Biochemist: The target is an NAD-binding protein from Halostella: MGEALRPDVERGATTCVVGNDAVAVDLAERLAGQTTAVLVSPDADVVADADRRGLDARLADVTDPRALEDAGASAADVLVAGFRRDERNILLAQIAKTGFDTGTVVVRLDDPDLRDAFDDIGVETVCVTSVVADELAGRVM

The starting design is an 82-residue minibinder: GSSEKYDGMTFEEYFEIFKKKASKDKSLAKLVEEKAEEIEEYLSAKDLRHLAKISDKLGPKDVEKNLAVLLKAQKEKRKAAQ

Folding the sequences together gives this model.
Amino acid sequence: MGEALRPDVERGATTCVVGNDAVAVDLAERLAGQTTAVLVSPDADVVADADRRGLDARLADVTDPRALEDAGASAADVLVAGFRRDERNILLAQIAKTGFDTGTVVVRLDDPDLRDAFDDIGVETVCVTSVVADELAGRVM
Amino acid sequence: GSSEKYDGMTFEEYFEIFKKKASKDKSLAKLVEEKAEEIEEYLSAKDLRHLAKISDKLGPKDVEKNLAVLLKAQKEKRKAAQ
Repeated sequence: MGEALRPDVERGATTCVVGNDAVAVDLAERLAGQTTAVLVSPDADVVADADRRGLDARLADVTDPRALEDAGASAADVLVAGFRRDERNILLAQIAKTGFDTGTVVVRLDDPDLRDAFDDIGVETVCVTSVVADELAGRVM
Repeated sequence: GSSEKYDGMTFEEYFEIFKKKASKDKSLAKLVEEKAEEIEEYLSAKDLRHLAKISDKLGPKDVEKNLAVLLKAQKEKRKAAQ
């Protein structure tokens, strides 16, 4: 609520979350309470839902670097590649790190074998498979 | 064992690996041949290593998109440095 009246919305780092599922929307909502956050999604229904929640959400073809730039992704200090599909997140990381020179890129990753590919482009990864397995193992052990 | 398969090679070795992987798809192989001079001029050994790694997991269309993004980005960086 407070951020809707803010002349100083640029005070914190700007984070762009790119995705189309509940994880991406929930993350953007959590971040919006702490900093400037933008959700960019190719899914109009996701953008509409996020907008109803009071989030800054924008529609873009996320495979097109120009469309991402027009949506504001290139200006972000932090970009999160937050799709379920690793191939989308690999392309996004490439666009952000090598195309936009984004300072911090965090990549959601499902297949742990792909971690090594991201070492070459200097991004951080969060392997959802590993995180969930670690958490579940902790609860049953 | 996370990246030993592709460590410590020369540019030419990574490029041969990438070409071999690309040869499995006619369209991608043609594109790599057409862009060979640009790849040699603008891409690094690290760029080719990345392309080889993702070629193990991604389909040829996704590899093609990544190649295009890399070439464009490296060309623009070269122009900015001049």

Structural biologist: Every structure and binding outcome here is computed, and none has been checked by experiment.

Biochemist: Does editing the binder's Ser3 to Arg and Leu58 to His improve predicted affinity?

Structural biologist: No, predicted affinity drops sharply. Loop residue Ser3 makes no lasting contact, while Leu58, also in a loop, rests against target Glu87 and Ile90. The variant cannot be placed reliably. A polar ring may suit Ile90 poorly, though neither edit is isolated.

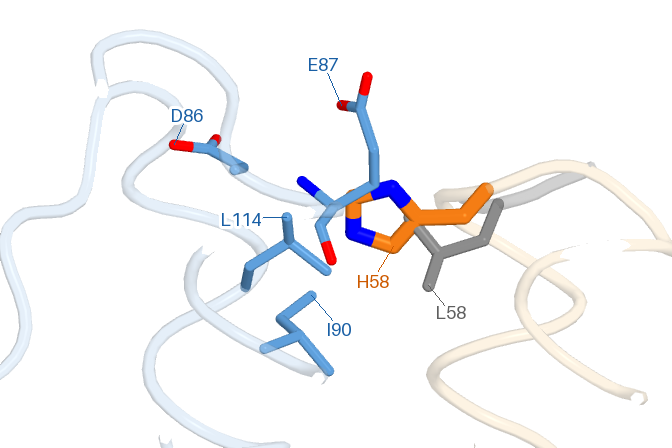
Leu58 to His, overlaid on the earlier pose, with the old side chain gray, the new one orange and target Asp86, Glu87, Ile90 and Leu114 blue. Here and below, any dashes link polar atoms that lie close in one sampled model; the description keeps to bonds found in a majority of the models.

Biochemist: How does modelled binding shift, if at all, with Glu4 to Lys, Asp47 to Gln and Gly59 to Lys?

Structural biologist: It hardly shifts. None of these positions holds a contact with the target before or after, which probably explains why the charge changes matter so little. The starting design remains the running best.

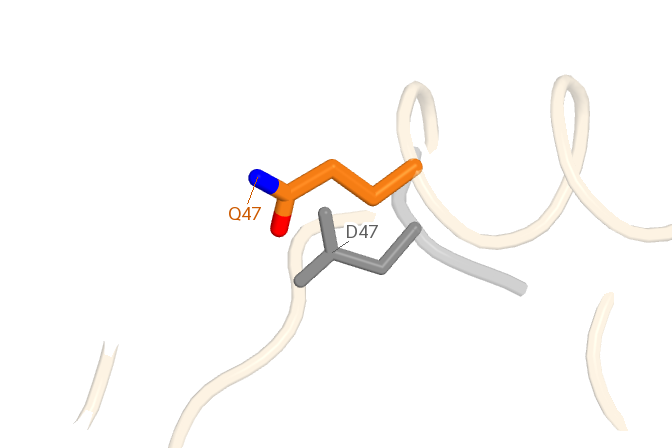
Asp47 to Gln, with no target residue near enough to draw.

Biochemist: Do Asp47 to Gln, His50 to Phe and Ala73 to Phe strengthen the predicted hold on the target?

Structural biologist: Yes, they strengthen it, and all are carried forward. In binder helix 3, Phe50 gives up histidine's hydrogen bonds to target Gln94 and the Ala117 backbone, but packs against Ile90, Gln94, Ala117 and Ile121. In helix 4, Ala73 reaches only target Thr98, whereas Phe73 also covers Pro65, Ile95 and Gly99. Gln47 makes no steady contact. Burying more nonpolar surface is the likely benefit, though I cannot divide the credit.

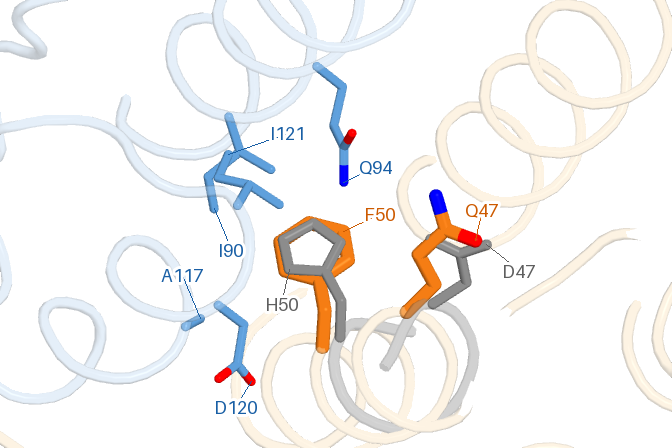
His50 to Phe and Asp47 to Gln, with target Ile90, Gln94, Ala117, Asp120 and Ile121.

Biochemist: Is the binder expected to bind better with Lys46 to Arg, Lys53 to Ile and Leu58 to His?

Structural biologist: No, far worse, and no dependable pose emerges. In the running best, Lys46 leans on target Asp120, while Lys53 forms a salt bridge with it and hydrogen-bonds to the Asp116 backbone. An isoleucine side chain can do neither. His58 has now appeared twice without a reliable pose, which makes it a suspect too.

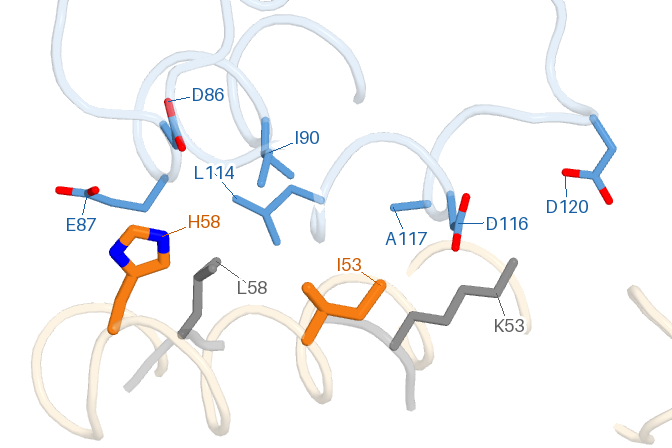
Lys53 to Ile and Leu58 to His, with target Glu87, Ile90, Leu114, Asp116, Ala117 and Asp120.

Biochemist: Is the variant with Val69 to Leu and Phe73 to His predicted to bind worse than the running best?

Structural biologist: Yes, much worse. In helix 4, Leu69 keeps valine's contacts with target Gln94 and Ile95 but loses Leu91. His73 retains only Thr98 from phenylalanine's patch, and binder Lys77 loses its salt bridge to target Asp101. The smaller, more polar ring seems a poor cover for this surface, although Leu69 may share the blame.

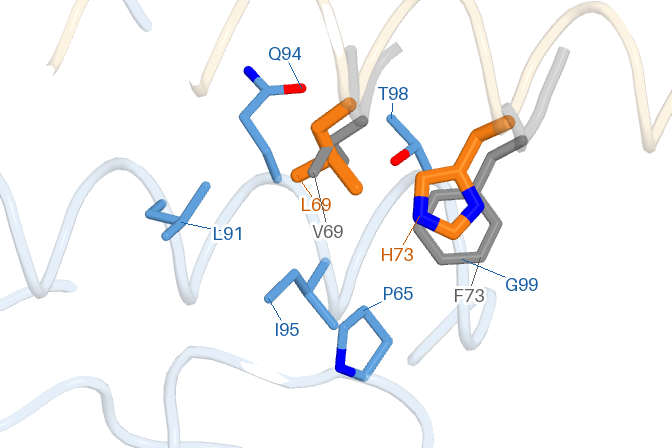
Phe73 to His and Val69 to Leu, with target Pro65, Leu91, Gln94, Ile95, Thr98 and Gly99.

Biochemist: If Gly1 to Ala and Phe73 to Met were the only differences, would computed binding remain the same?

Structural biologist: No, it would decrease. Ala1 loses only glycine's glancing touch on target Asp116. Met73 reaches the same residues as phenylalanine, while binder Val69 slips off target Gln94. The contacts explain little, but a flexible chain may fill the patch less well than a flat ring.

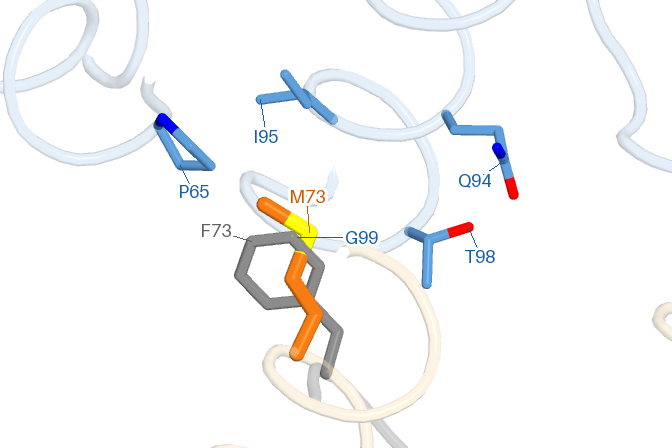
Phe73 to Met, with target Pro65, Gln94, Ile95, Thr98 and Gly99.

Biochemist: Does predicted affinity improve with Arg49 to Lys, Phe50 to Ile and Lys53 to Arg?

Structural biologist: No, it is steady, so the running best stays. Lys49 and Arg53, both in helix 3, preserve the salt bridges to target Asp120. Ile50 leaves Ile90 and Ala117 but packs against Gln94, Phe118 and Ile121. The pose moves, and binder Lys57 loses its salt bridges to target Asp111 and Asp113. Gains and losses may cancel, with each edit preserving its position's chemical character.

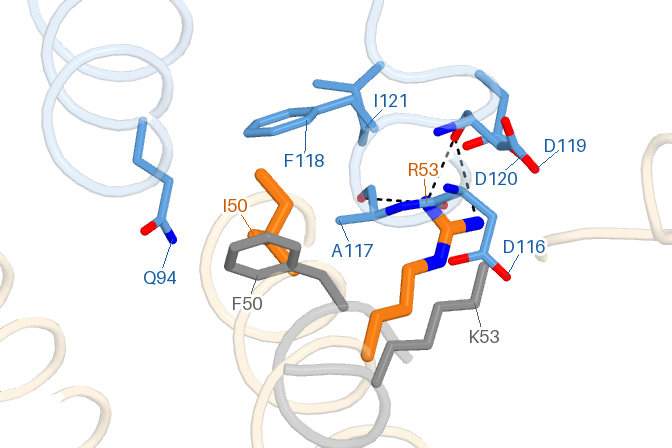
Lys53 to Arg and Phe50 to Ile, with target Gln94, Asp116, Ala117, Phe118, Asp120 and Ile121.

Biochemist: Which way, if any, does modelled binding move with Asn66 to Thr and Phe73 to Pro?

Structural biologist: It moves steeply downward. Thr66, in helix 4, only grazes the target, as asparagine does. Pro73 keeps target Thr98 and Gly99 but loses Pro65 and Ile95, and binder Lys77 loses its hydrogen bond to the Thr98 backbone. Proline lacks both the reach and a backbone amide hydrogen, so it may also distort the helix.

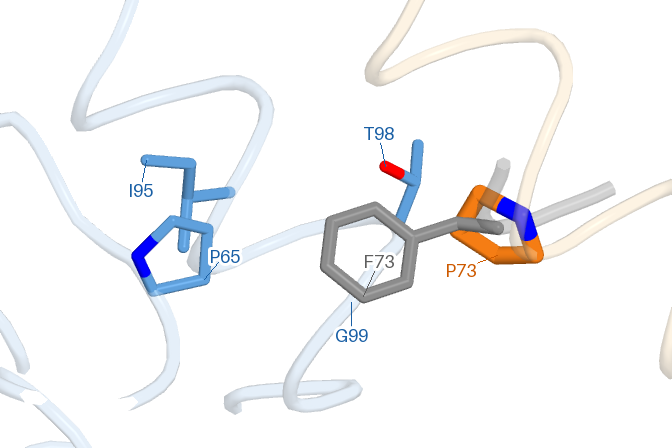
Phe73 to Pro, with target Pro65, Ile95, Thr98 and Gly99.

Biochemist: Do Val69 to Ile and Gln74 to Leu give a stronger predicted hold?

Structural biologist: Yes, they do, and this becomes the running best. Ile69 keeps target Leu91 and trades Gln94 and Ile95 for Pro65. Further along helix 4, Leu74 settles against target Thr98, which glutamine only brushes. Binder Asn66 also gains a hydrogen bond to the target's Glu87 backbone. A closer nonpolar fit along this helix plausibly helps, but the edits come as a pair.

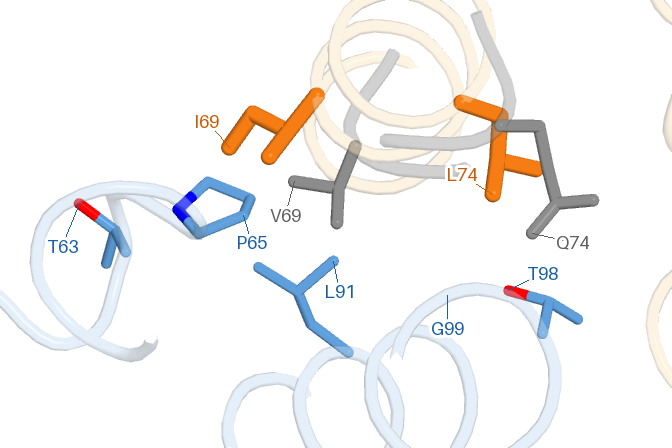
Val69 to Ile and Gln74 to Leu, with the old binder overlaid on the new pose, near target Pro65, Leu91 and Thr98.

Biochemist: Is binding predicted to be better with Leu51 to Tyr and Asn66 to Ile?

Structural biologist: No, about the same, and neither is kept. In helix 3, Tyr51 turns leucine's faint contact with target Gln94 into packing and a hydrogen bond. Ile66 loses the bond to the Glu87 backbone but lies against Glu87, Ile90 and Leu91. That may be an even trade.

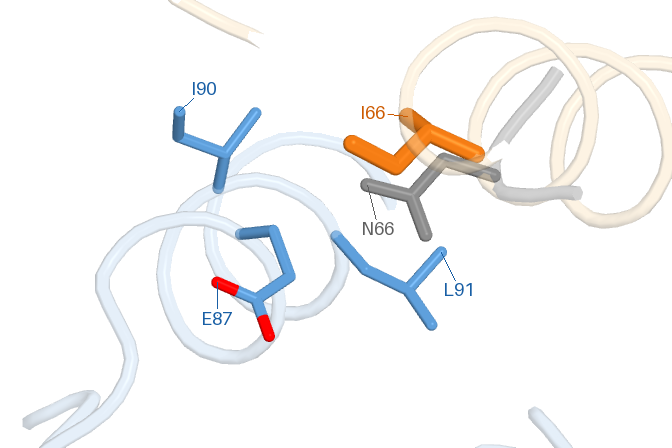
Asn66 to Ile, with target Glu87, Ile90 and Leu91.

Biochemist: Is modelled binding worse with Lys46 to Arg, Phe50 to Tyr and Asn66 to Val?

Structural biologist: Yes, far worse, and the pose is too uncertain to read. Beforehand, Lys46 hardly reaches the target, Asn66 bonds to its Glu87 backbone, and Phe50 sits among its Ile90, Ala117, Phe118 and Ile121. Burying a hydroxyl there could be costly, but Arg46 also appears in an earlier variant without a reliable pose, so the cause stays open.

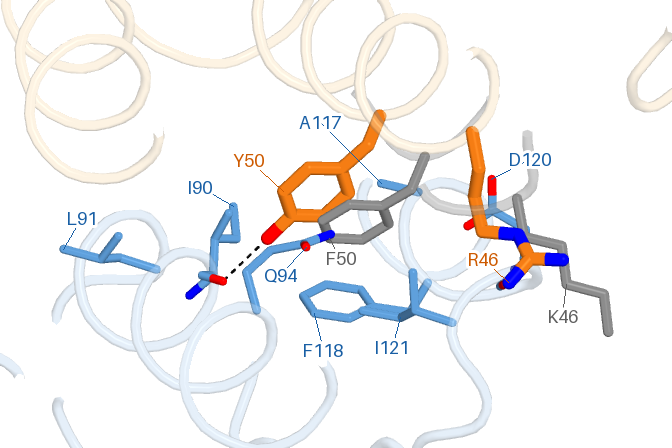
Phe50 to Tyr and Lys46 to Arg, with target Ile90, Gln94, Ala117, Phe118, Asp120 and Ile121.

Biochemist: With only Tyr42 to Phe and Arg49 to Lys, would computed binding stay the same?

Structural biologist: No, it would increase, and both edits are kept. Position 42, in helix 2, has no lasting target contact either way. Lys49 packs and forms a salt bridge with target Asp120, just as arginine does. The contacts don't account for this gain.

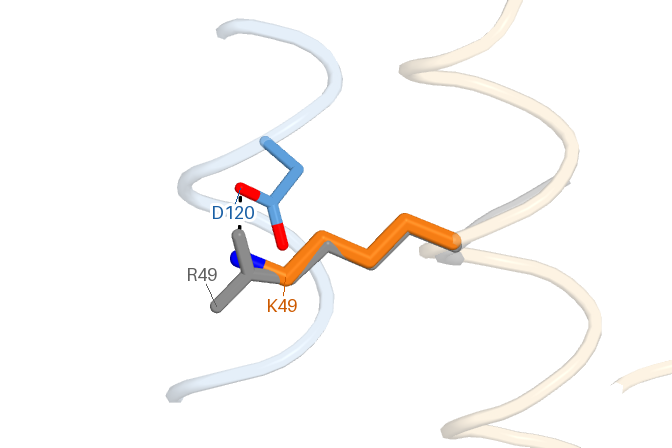
Arg49 to Lys, with target Asp120.

Biochemist: Do Leu51 to Ser, Asp62 to Arg and Phe73 to Glu improve predicted affinity?

Structural biologist: No, it falls a long way. Ser51 skims target Gln94, as leucine does. Arg62, in helix 4, removes a like-charge pairing with target Glu87, which ought to help. But Glu73 keeps only Pro65, abandoning Ile95, Gly99 and Phe100, and brings a negative charge near target Glu69. Lost packing and repulsion there probably outweigh any relief.

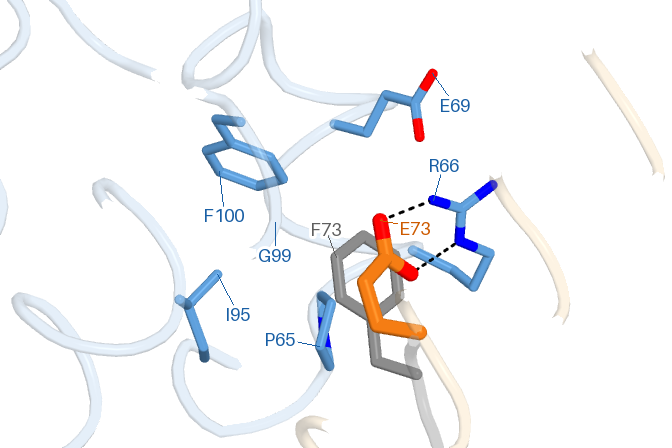
Phe73 to Glu, with target Pro65, Glu69, Ile95, Gly99 and Phe100.

Biochemist: How does modelled binding respond to Phe50 to Gln and Leu70 to Gln?

Structural biologist: It shifts far downward. Both glutamines hydrogen-bond to target Gln94, and Gln50 also bonds to the Ala117 backbone. However, position 50 loses its packing with target Ile90, Ala117 and Phe118, and position 70, in helix 4, loses Ile95. Hydrogen bonds, which water could equally supply, seem poor compensation for nonpolar burial.

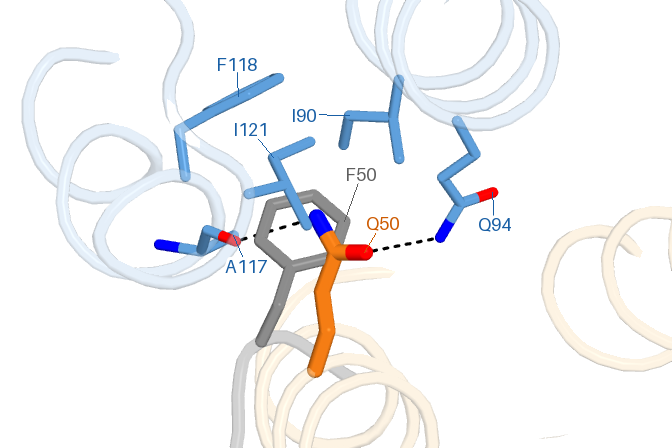
Phe50 to Gln, with target Ile90, Gln94, Ala117, Phe118 and Ile121.

Biochemist: Do Ser27 to Asp, Glu37 to Asp and Ile69 to Thr strengthen predicted binding?

Structural biologist: No, it gets weaker. Positions 27 and 37, in helix 2, stay out of steady contact. Thr69 keeps target Pro65 but loses Leu91, and binder Ile54 loses target Leu114. A shorter, polar side chain at 69 is the likeliest cause, although the aspartates could unsettle their own helix.

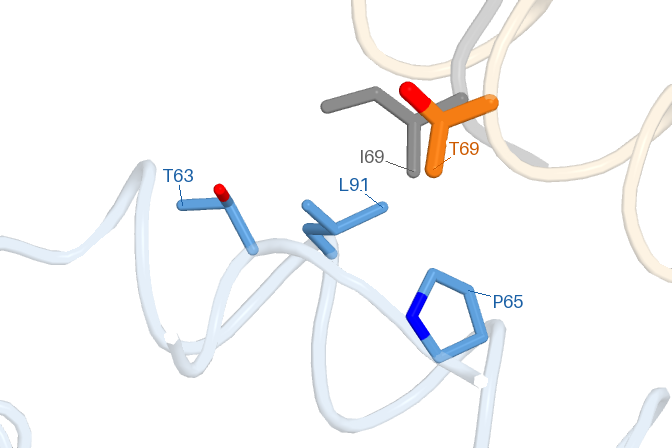
Ile69 to Thr, with target Thr63, Pro65 and Leu91.

Biochemist: Is the binder expected to do better with Lys46 to Tyr, Ile54 to Thr and Ile69 to Trp?

Structural biologist: No, much worse. Tyr46, like lysine, scarcely meets the target. Thr54, in helix 3, keeps target Ile90 but loses Leu114, while Trp69 exchanges Leu91 for Ile95. The pose shifts, and binder Tyr6 and Asn66 lose their hydrogen bonds to target Asp120 and Glu87. Tryptophan may be too bulky here, and threonine too small.

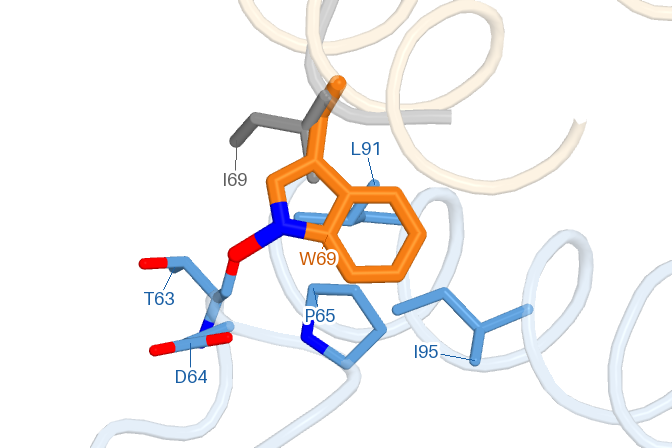
Ile69 to Trp, with target Thr63, Asp64, Pro65, Leu91 and Ile95.

Biochemist: Which design is best overall?

Structural biologist: The one carrying Phe42, Gln47, Lys49, Phe50, Ile69, Phe73 and Leu74. It has a confidently modelled interface and is predicted to bind far better than the start: GSSEKYDGMTFEEYFEIFKKKASKDKSLAKLVEEKAEEIEEFLSAKQLKFLAKISDKLGPKDVEKNLAILLKFLKEKRKAAQ

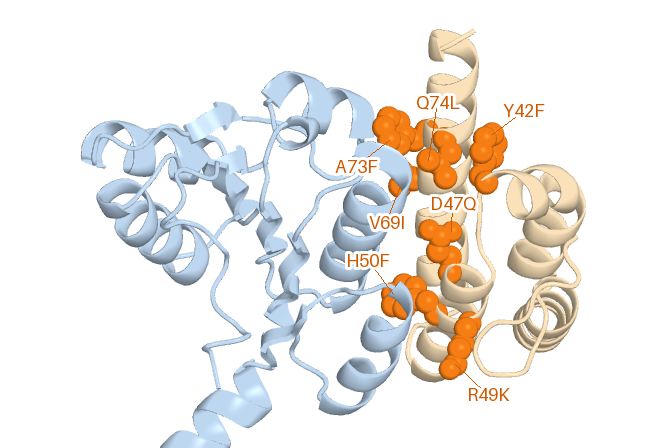
The final complex, with the target pale blue, the binder pale orange and side chains that differ from the start as orange spheres.

Biochemist: What does this target want from a binder?

Structural biologist: The predictions favor nonpolar packing from helices 3 and 4, though the edits always come in groups, so individual roles are inferred. Binder Phe50 covers target Ile90, Ala117, Phe118 and Ile121, with isoleucine tolerated in one combination. Binder Phe73 covers target Pro65, Ile95, Gly99 and Phe100, and every replacement tried for it fares worse. Position 69 seems to want a medium, branched side chain reaching target Leu91. Binder Ile54, Leu58, Leu70 and Leu74 complete the nonpolar face.

At the acidic edge, the predictions favor positive charges, with binder 49 and 53 facing target Asp120, and 57 facing Asp113. They argue against polar replacements on the nonpolar face, even ones that add hydrogen bonds, and against histidine at 58, tryptophan at 69, and proline or a negative charge at 73.